Designing a nanobody against a stress-response A/B barrel protein

The target was a stress-response A/B barrel domain-containing protein from Nyssaceae.

Target sequence: MGKFRSITLIKLKEGDREEECVRMLEEQAKAKGLVIKSIEIEIGEDKITPEPLRHGFTHILMITFHTKEDFVAYRCDPKNAKFPSALSKSIEDLLIFNYEAVEL

Starting nanobody, numbered sequentially rather than by an antibody scheme: QVQLQESGGGLVQPGGSLRLSCAASGSVSRLSNMGWYRQAPGKQREPVAISDFLGFTFYAEPVKGRFTISRDNAQNKVYLQMNSLKPEDTAVYYCWLERVIGGYESWGQGTQVTVSS

Co-folded model of the target and the binder:
Amino acid sequence: MGKFRSITLIKLKEGDREEECVRMLEEQAKAKGLVIKSIEIEIGEDKITPEPLRHGFTHILMITFHTKEDFVAYRCDPKNAKFPSALSKSIEDLLIFNYEAVEL
Amino acid sequence: QVQLQESGGGLVQPGGSLRLSCAASGSVSRLSNMGWYRQAPGKQREPVAISDFLGFTFYAEPVKGRFTISRDNAQNKVYLQMNSLKPEDTAVYYCWLERVIGGYESWGQGTQVTVSS
């Protein structure tokens, strides 16, 4: 049985507050880790792919869970269903992908 | 903006069933959570059932196993099937919508549910 992964791609609005938005994303990722006891929470910025090929998405939040059941418990907490109001104003769009990993 | 209109409230005997419906109109985003809150006389408004934008559901402990939330994204409607109703379920039930992005929240006007002999 493979691990369960939740990926959120984030399209941040262009603007002067990119550093503040990244810091807020990191703070939210830490708070989620404290609530769900995940294996790993990662955040990253794509600094390589030209914008048209990444469709304007700028950042990734990746959460690895031990099991699908842990992910479901995380999603059933309403606090995990949205971003804080200040951060959400800097977000233009989300793309979400949840999957059970296949070990090769 | 989003407008919410509830229907389906009424008077029912203990053990009975009701189905609440809510239609959302206006600028409804696919990235929206929808659900139901209730407020009994003299009490604070409390969540009852929430369907997030991915279809995951949350139920308040007193209603687990008796209430079922469902959602029609094509018609922007949300439903609450209420079975095995008890007098303590008596309240005004409010449809609720919250955008995942932007912090927007909208409430219906409420529909009365009364469970009484």

Every structure and binding outcome here came from computation, not experiment.

The first mutant changed Phe53 to Trp and Phe58 to Val in the binder's CDR2, producing looser predicted binding than the starting sequence, which remained the working design. Phe53 had rested against target Ile96, and Phe58 against target Pro78. One replacement added bulk and the other removed a ring, but the mutant could not be placed reliably, so its contacts offered no explanation.

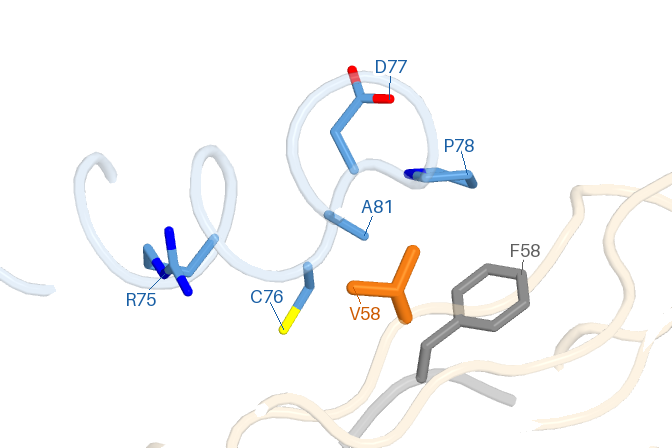
Phe58 to Val near target Arg75, Pro78 and Ala81, with the old side chain gray, the new one orange and target residues blue. Only one of the repeated predictions is pictured each time, with dashes for its possible hydrogen bonds; only those that persist from model to model count as bonds in the text.

The CDR3 mutant with Glu98 to Trp, Gly102 to His and Gly103 to Ser was predicted to bind better, and became the working design. Trp98 lay against target Lys82 without the salt bridge that Glu98 had made, and binder Glu105 took up that pairing. His102 kept a hydrogen bond to target Ser88, through the backbones, and Ser103 added another. Lysine has a greasy stem and a charged tip, and this arrangement plausibly satisfied both.

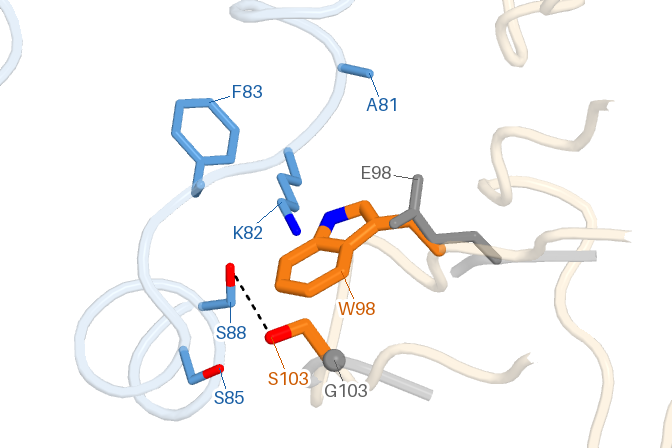
Glu98 to Trp and Gly103 to Ser near target Lys82, Ser85 and Ser88.

Carrying Asp52 to Tyr, Phe56 to Trp and Phe58 to Thr in CDR2, the binder was expected to attach far less firmly. Asp52 had formed a salt bridge with target Arg75, while Phe56 had covered target Phe71, Val72 and Arg75, and Phe58 target Cys76 and Pro78. No trustworthy complex emerged. Removing the charge while reshaping both aromatic contacts may have undone this patch.

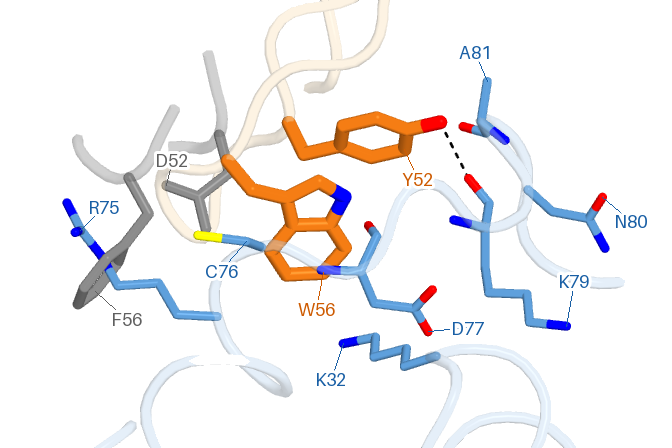
Phe56 to Trp and Asp52 to Tyr near target Arg75, Cys76 and Asp77.

Changing Asp52 to Ser, along with Val100 to Ile, Ile101 to Asn and Glu105 to Asp in CDR3, gave much looser predicted binding than the working design. The original residues had supplied salt bridges to target Arg75 and Lys82, and nonpolar contact with target Phe83 and the stretch from Ile91 to Asp93. The mutant's placement was too uncertain to show which change mattered.

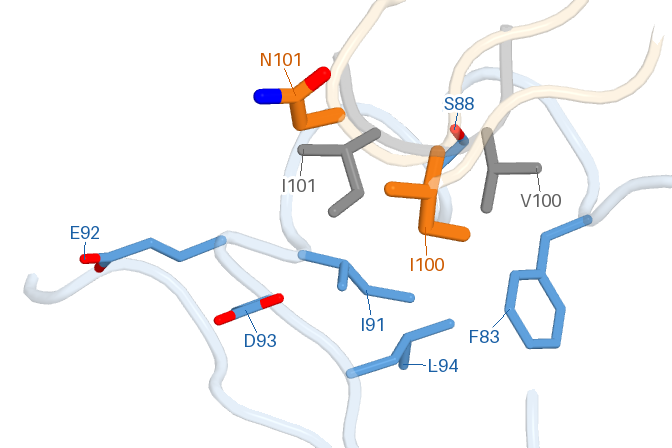
Ile101 to Asn and Val100 to Ile near target Phe83, Ile91 and Asp93.

According to the prediction, the mutant with Leu31 to Phe in CDR1 and Val100 to Asn bound about as well as the working design, and it was not adopted. Phe31 reached target Leu94, where leucine had made no steady contact. Asn100 exchanged valine's contact with target Phe83 for a backbone hydrogen bond to target Ser88, and binder Trp98 also met target Ser85. Gains and losses may have cancelled.

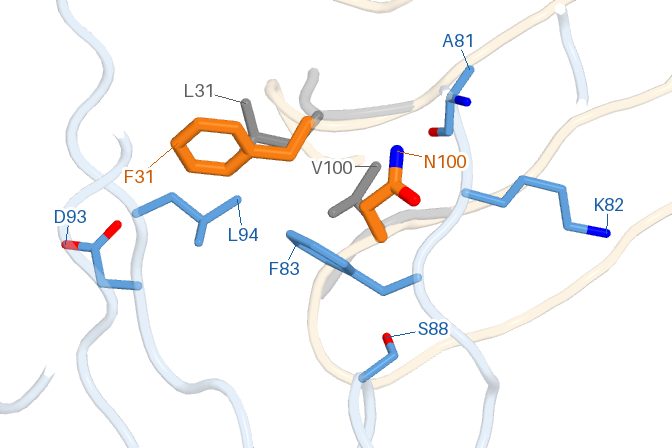
Val100 to Asn and Leu31 to Phe near target Phe83, Ser88 and Leu94.

With Trp98 to Arg, His102 to Gly and Ser103 to Gly, the modelled binder held the target less firmly. Arg98 hydrogen-bonded to the backbone of target Phe83 but brought a positive charge close to target Lys82, a likely source of repulsion. Gly102 kept the backbone bond to target Ser88, whereas Gly103 only grazed that residue. The binder also lost the Glu105 salt bridge, the Val100 contact with target Phe83 and a hydrogen bond from Asn33 to the backbone of target Ala81.

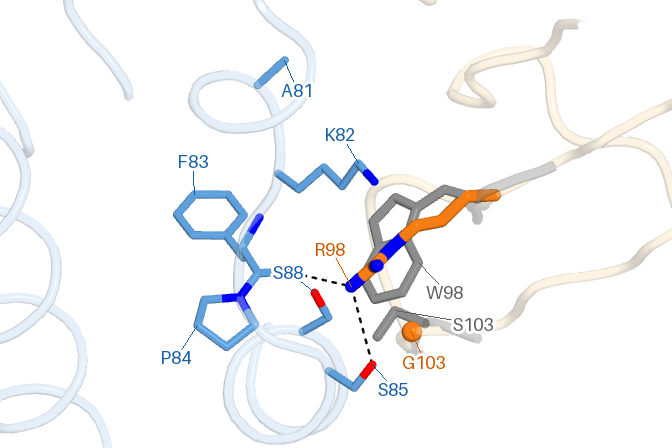
Trp98 to Arg and Ser103 to Gly near target Lys82, Phe83 and Ser88.

Leu31 to Phe, Thr57 to Arg in CDR2, His102 to Gly and Ser103 to Gly together produced tighter predicted binding, and all were carried forward. Phe31 again reached target Leu94, while Arg57, like the threonine before it, only brushed target Cys76. Gly102 retained its backbone bond to target Ser88, Gly103 bonded through the backbone to target Ser85, and binder Val100 gained a backbone bond to target Ser88. The same glycines had appeared in the previous mutant, which suggested that Arg98 had been the trouble there.

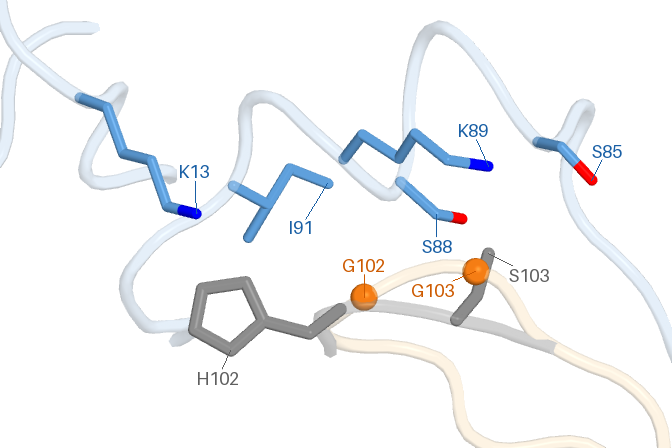
His102 to Gly and Ser103 to Gly near target Ser85, Ser88 and Ile91.

The mutant with Phe31 to Tyr, Arg57 to Ala and Trp98 to Ser was predicted to bind worse than this new working design. Tyr31 kept the contact with target Leu94 and added a hydrogen bond to its backbone, and Ala57 stayed peripheral. Ser98, however, scarcely reached target Lys82, where tryptophan had covered both Lys82 and Phe83, and binder Leu54 left target Arg75. New polar contacts, including a salt bridge from binder Arg30 to target Asp93, apparently could not repay the lost cover.

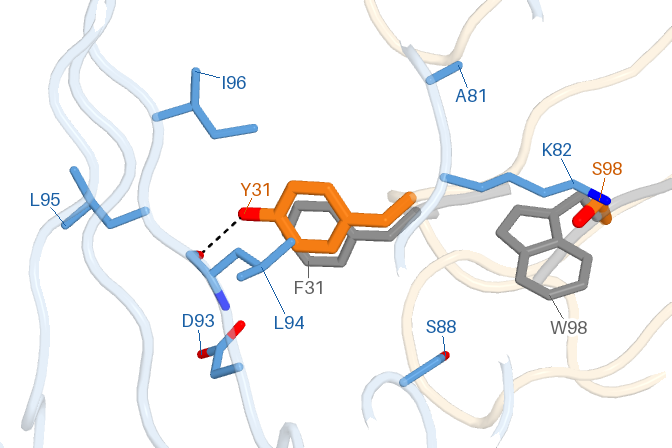
Phe31 to Tyr and Trp98 to Ser near target Lys82, Asp93 and Leu94.

Carrying Trp98 to Phe and Ile101 to Val, the binder was expected to attach more firmly, and this became the working design. Phe98 still covered target Lys82 and Phe83. Val101, though smaller than isoleucine, extended its contact from target Ile91 and Glu92 to Asp93 and Leu94. Binder Gly102 and Gly103 gained backbone-to-backbone bonds with target Ile91 and Ser88 respectively, while Val100 lost its bond to target Ser88. The trimmer pair may have let CDR3 settle more snugly.

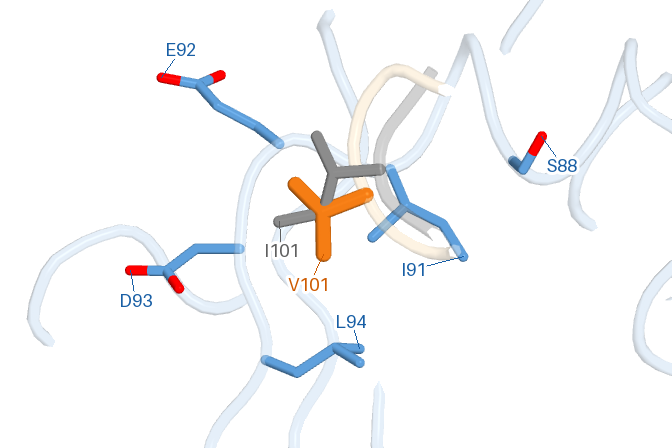
Ile101 to Val near target Ile91, Glu92, Asp93 and Leu94.

Asp52 to Glu, Phe58 to Tyr and Phe98 to Pro produced far looser predicted binding. Glu52 preserved the salt bridge to target Arg75, and Tyr58 touched target Cys76 as well as Pro78. Pro98 met target Ala81 and Lys82 but no longer Phe83. The whole binder shifted, separating its Trp96 from target Lys82, Val100 from target Phe83 and Val101 from target Glu92. Proline restricts the backbone and may have distorted CDR3.

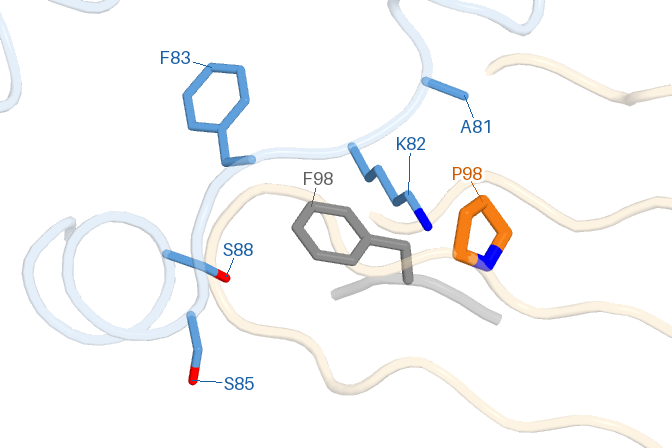
Phe98 to Pro near target Ala81, Lys82 and Phe83.

According to the prediction, the mutant with Ile50 to Tyr in CDR2, Phe56 to Gln, Phe58 to Tyr and Gly102 to Arg bound worse. Tyr50 kept isoleucine's contacts with target Pro78 and Ala81, Tyr58 again added target Cys76, and Arg102 kept glycine's backbone bonds. Tyr50 and Arg102 also gained hydrogen bonds to the backbones of target Asp77 and Glu92 respectively. Gln56, however, lost target Phe71 and Cys76, and this shrinking of nonpolar contact may have outweighed the additions.

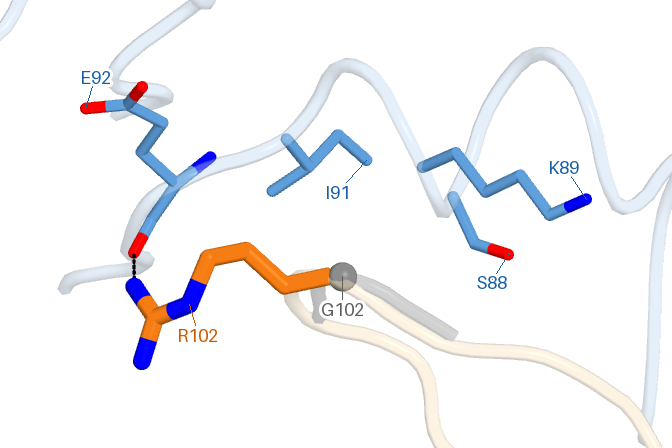
Gly102 to Arg near target Ser88, Ile91 and Glu92.

With Leu54 to Tyr in CDR2, Phe98 to Ser and Gly102 to Tyr, the binder was expected to hold far less firmly. Leu54 had only skimmed target Arg75 and Asn98, and Gly102 had bonded through its backbone to target Ser88 and Ile91. No dependable arrangement was found for the mutant. Losing the ring over target Lys82 and Phe83 was one plausible cause.

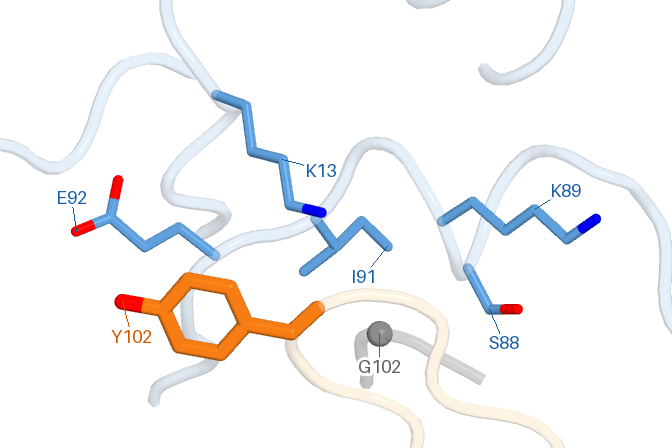
Gly102 to Tyr near target Ser88, Lys89 and Ile91.

Arg30 to Lys and Phe31 to Leu in CDR1, combined with Leu54 to Ser and Arg57 to His, gave much looser predicted binding. Lys30 lost arginine's faint contact with target Asp93, Leu31 still touched target Leu94, Ser54 hydrogen-bonded to target Arg75, and His57 remained marginal. These modest local changes did little to explain so large a drop. Elsewhere, binder Phe56 lost target Val72, and Val101 lost target Asp93 and Leu94, hinting at an indirect effect.

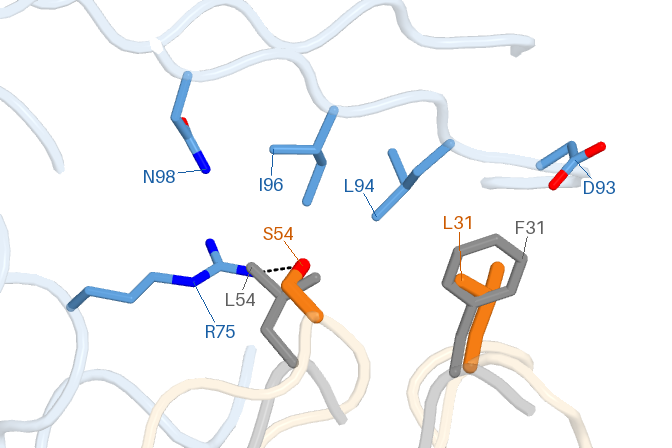
Phe31 to Leu and Leu54 to Ser near target Arg75, Leu94 and Ile96.

The mutant with Phe53 to Val, Arg57 to Trp, Phe58 to Leu and, in CDR3, Trp96 to Tyr was predicted to bind far worse. It removed the rings lying against target Ile96 and Pro78, shrank the one against target Ala81 and Lys82, and added bulk near target Cys76. The smaller side chains may have filled their sites poorly, but the modelled complex was too uncertain to tell.

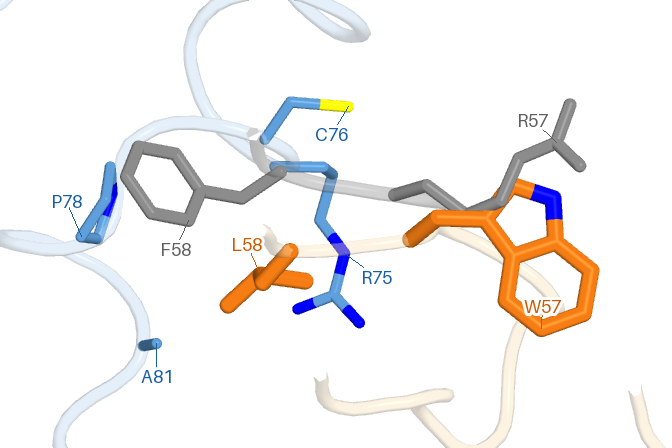
Phe58 to Leu and Arg57 to Trp near target Arg75, Cys76 and Pro78.

Carrying Arg57 to Ala, Phe58 to Arg, Phe98 to Ser and Val101 to Ile, the modelled binder attached far less firmly. Ala57 and Ile101 touched the same target residues as their predecessors, and Arg58 kept target Pro78 while reaching Cys76 and the backbone of Arg75. Ser98 again lost target Phe83 and hardly met Lys82. Binder Ile50 parted from target Pro78 and Ala81, and Trp96 from target Ala81, suggesting that the nonpolar middle of the interface had opened.

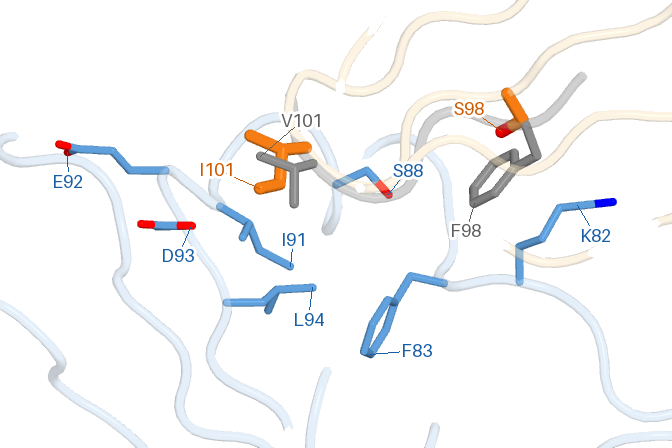
Val101 to Ile and Phe98 to Ser near target Lys82, Phe83 and Ile91.

Asn33 to Ser in CDR1, Ile50 to Val, and Arg99 to Pro and Gly103 to Pro in CDR3 produced far looser predicted binding, with no credible placement. Asn33 had bonded to the backbone of target Ala81, and Ile50 had lain against target Pro78 and Ala81. Arg99 had only grazed target Ser88, to which Gly103 had made a backbone bond. Proline lacks an amide hydrogen and stiffens a loop, so it may have disrupted that pairing.

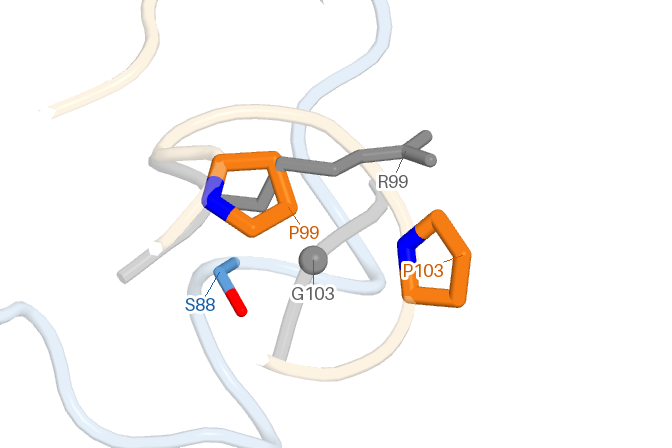
Gly103 to Pro and Arg99 to Pro near target Ser88.

According to the prediction, the mutant with Arg30 to Asp and Asp52 to Trp bound far worse. Asp30 made no steady contact where arginine had brushed target Asp93. Trp52 spread across target Arg75 to Pro78 and onto Ala81 but gave up the salt bridge, while binder Phe56 lost target Val72 and Leu54 gained target Ile96. Broader contact seemingly could not substitute for a short, acidic partner to the arginine.

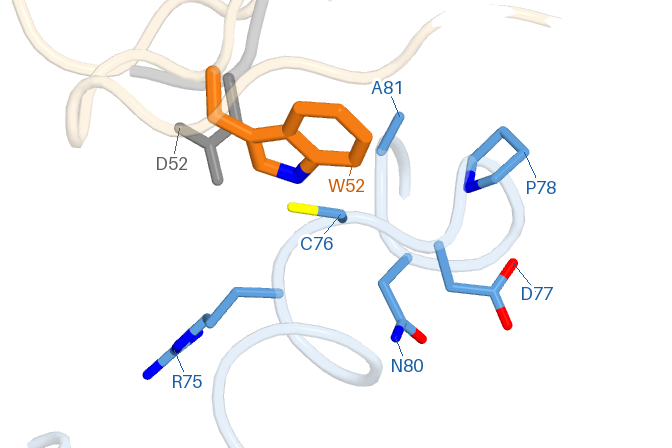
Asp52 to Trp near target Arg75, Cys76, Pro78 and Ala81.

The best design overall was the ninth mutant, which differed from the start by Leu31 to Phe, Thr57 to Arg, Glu98 to Phe and Ile101 to Val. It was predicted to bind far better than the starting nanobody, with moderate confidence in the modelled interface.

Final sequence: QVQLQESGGGLVQPGGSLRLSCAASGSVSRFSNMGWYRQAPGKQREPVAISDFLGFRFYAEPVKGRFTISRDNAQNKVYLQMNSLKPEDTAVYYCWLFRVVGGYESWGQGTQVTVSS

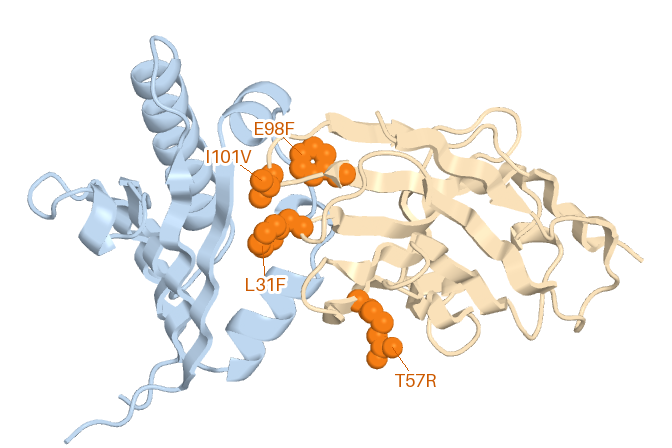
The whole final complex, with the target pale blue, the binder pale orange and the side chains that differ from the start as orange spheres.

Because replacements always came in groups, the preferences at single positions remained inferences. In CDR2, the predictions favored Asp52 opposite target Arg75, with phenylalanines at binder positions 53, 56 and 58 against target Ile96, the helical patch around Val72, and Pro78 respectively. Every mutant that altered one of these positions fared worse, even with glutamate or tyrosine as a close substitute. Binder Ile50, Trp96 and Asn33 enclosed target Ala81, and Phe31 supplied a ring for target Leu94.

In CDR3, the predictions favored an aromatic residue at binder position 98 over target Lys82 and Phe83, with Glu105 pairing with the lysine's charge. Compact valines at binder positions 100 and 101 suited target Phe83 and the stretch from Ile91 to Leu94. Glycine sufficed at binder positions 102 and 103, which bonded to the target through their backbones. The predictions argued against a positive charge beside target Lys82, serine at binder position 98, prolines in CDR3, and trading aromatic cover for extra hydrogen bonds.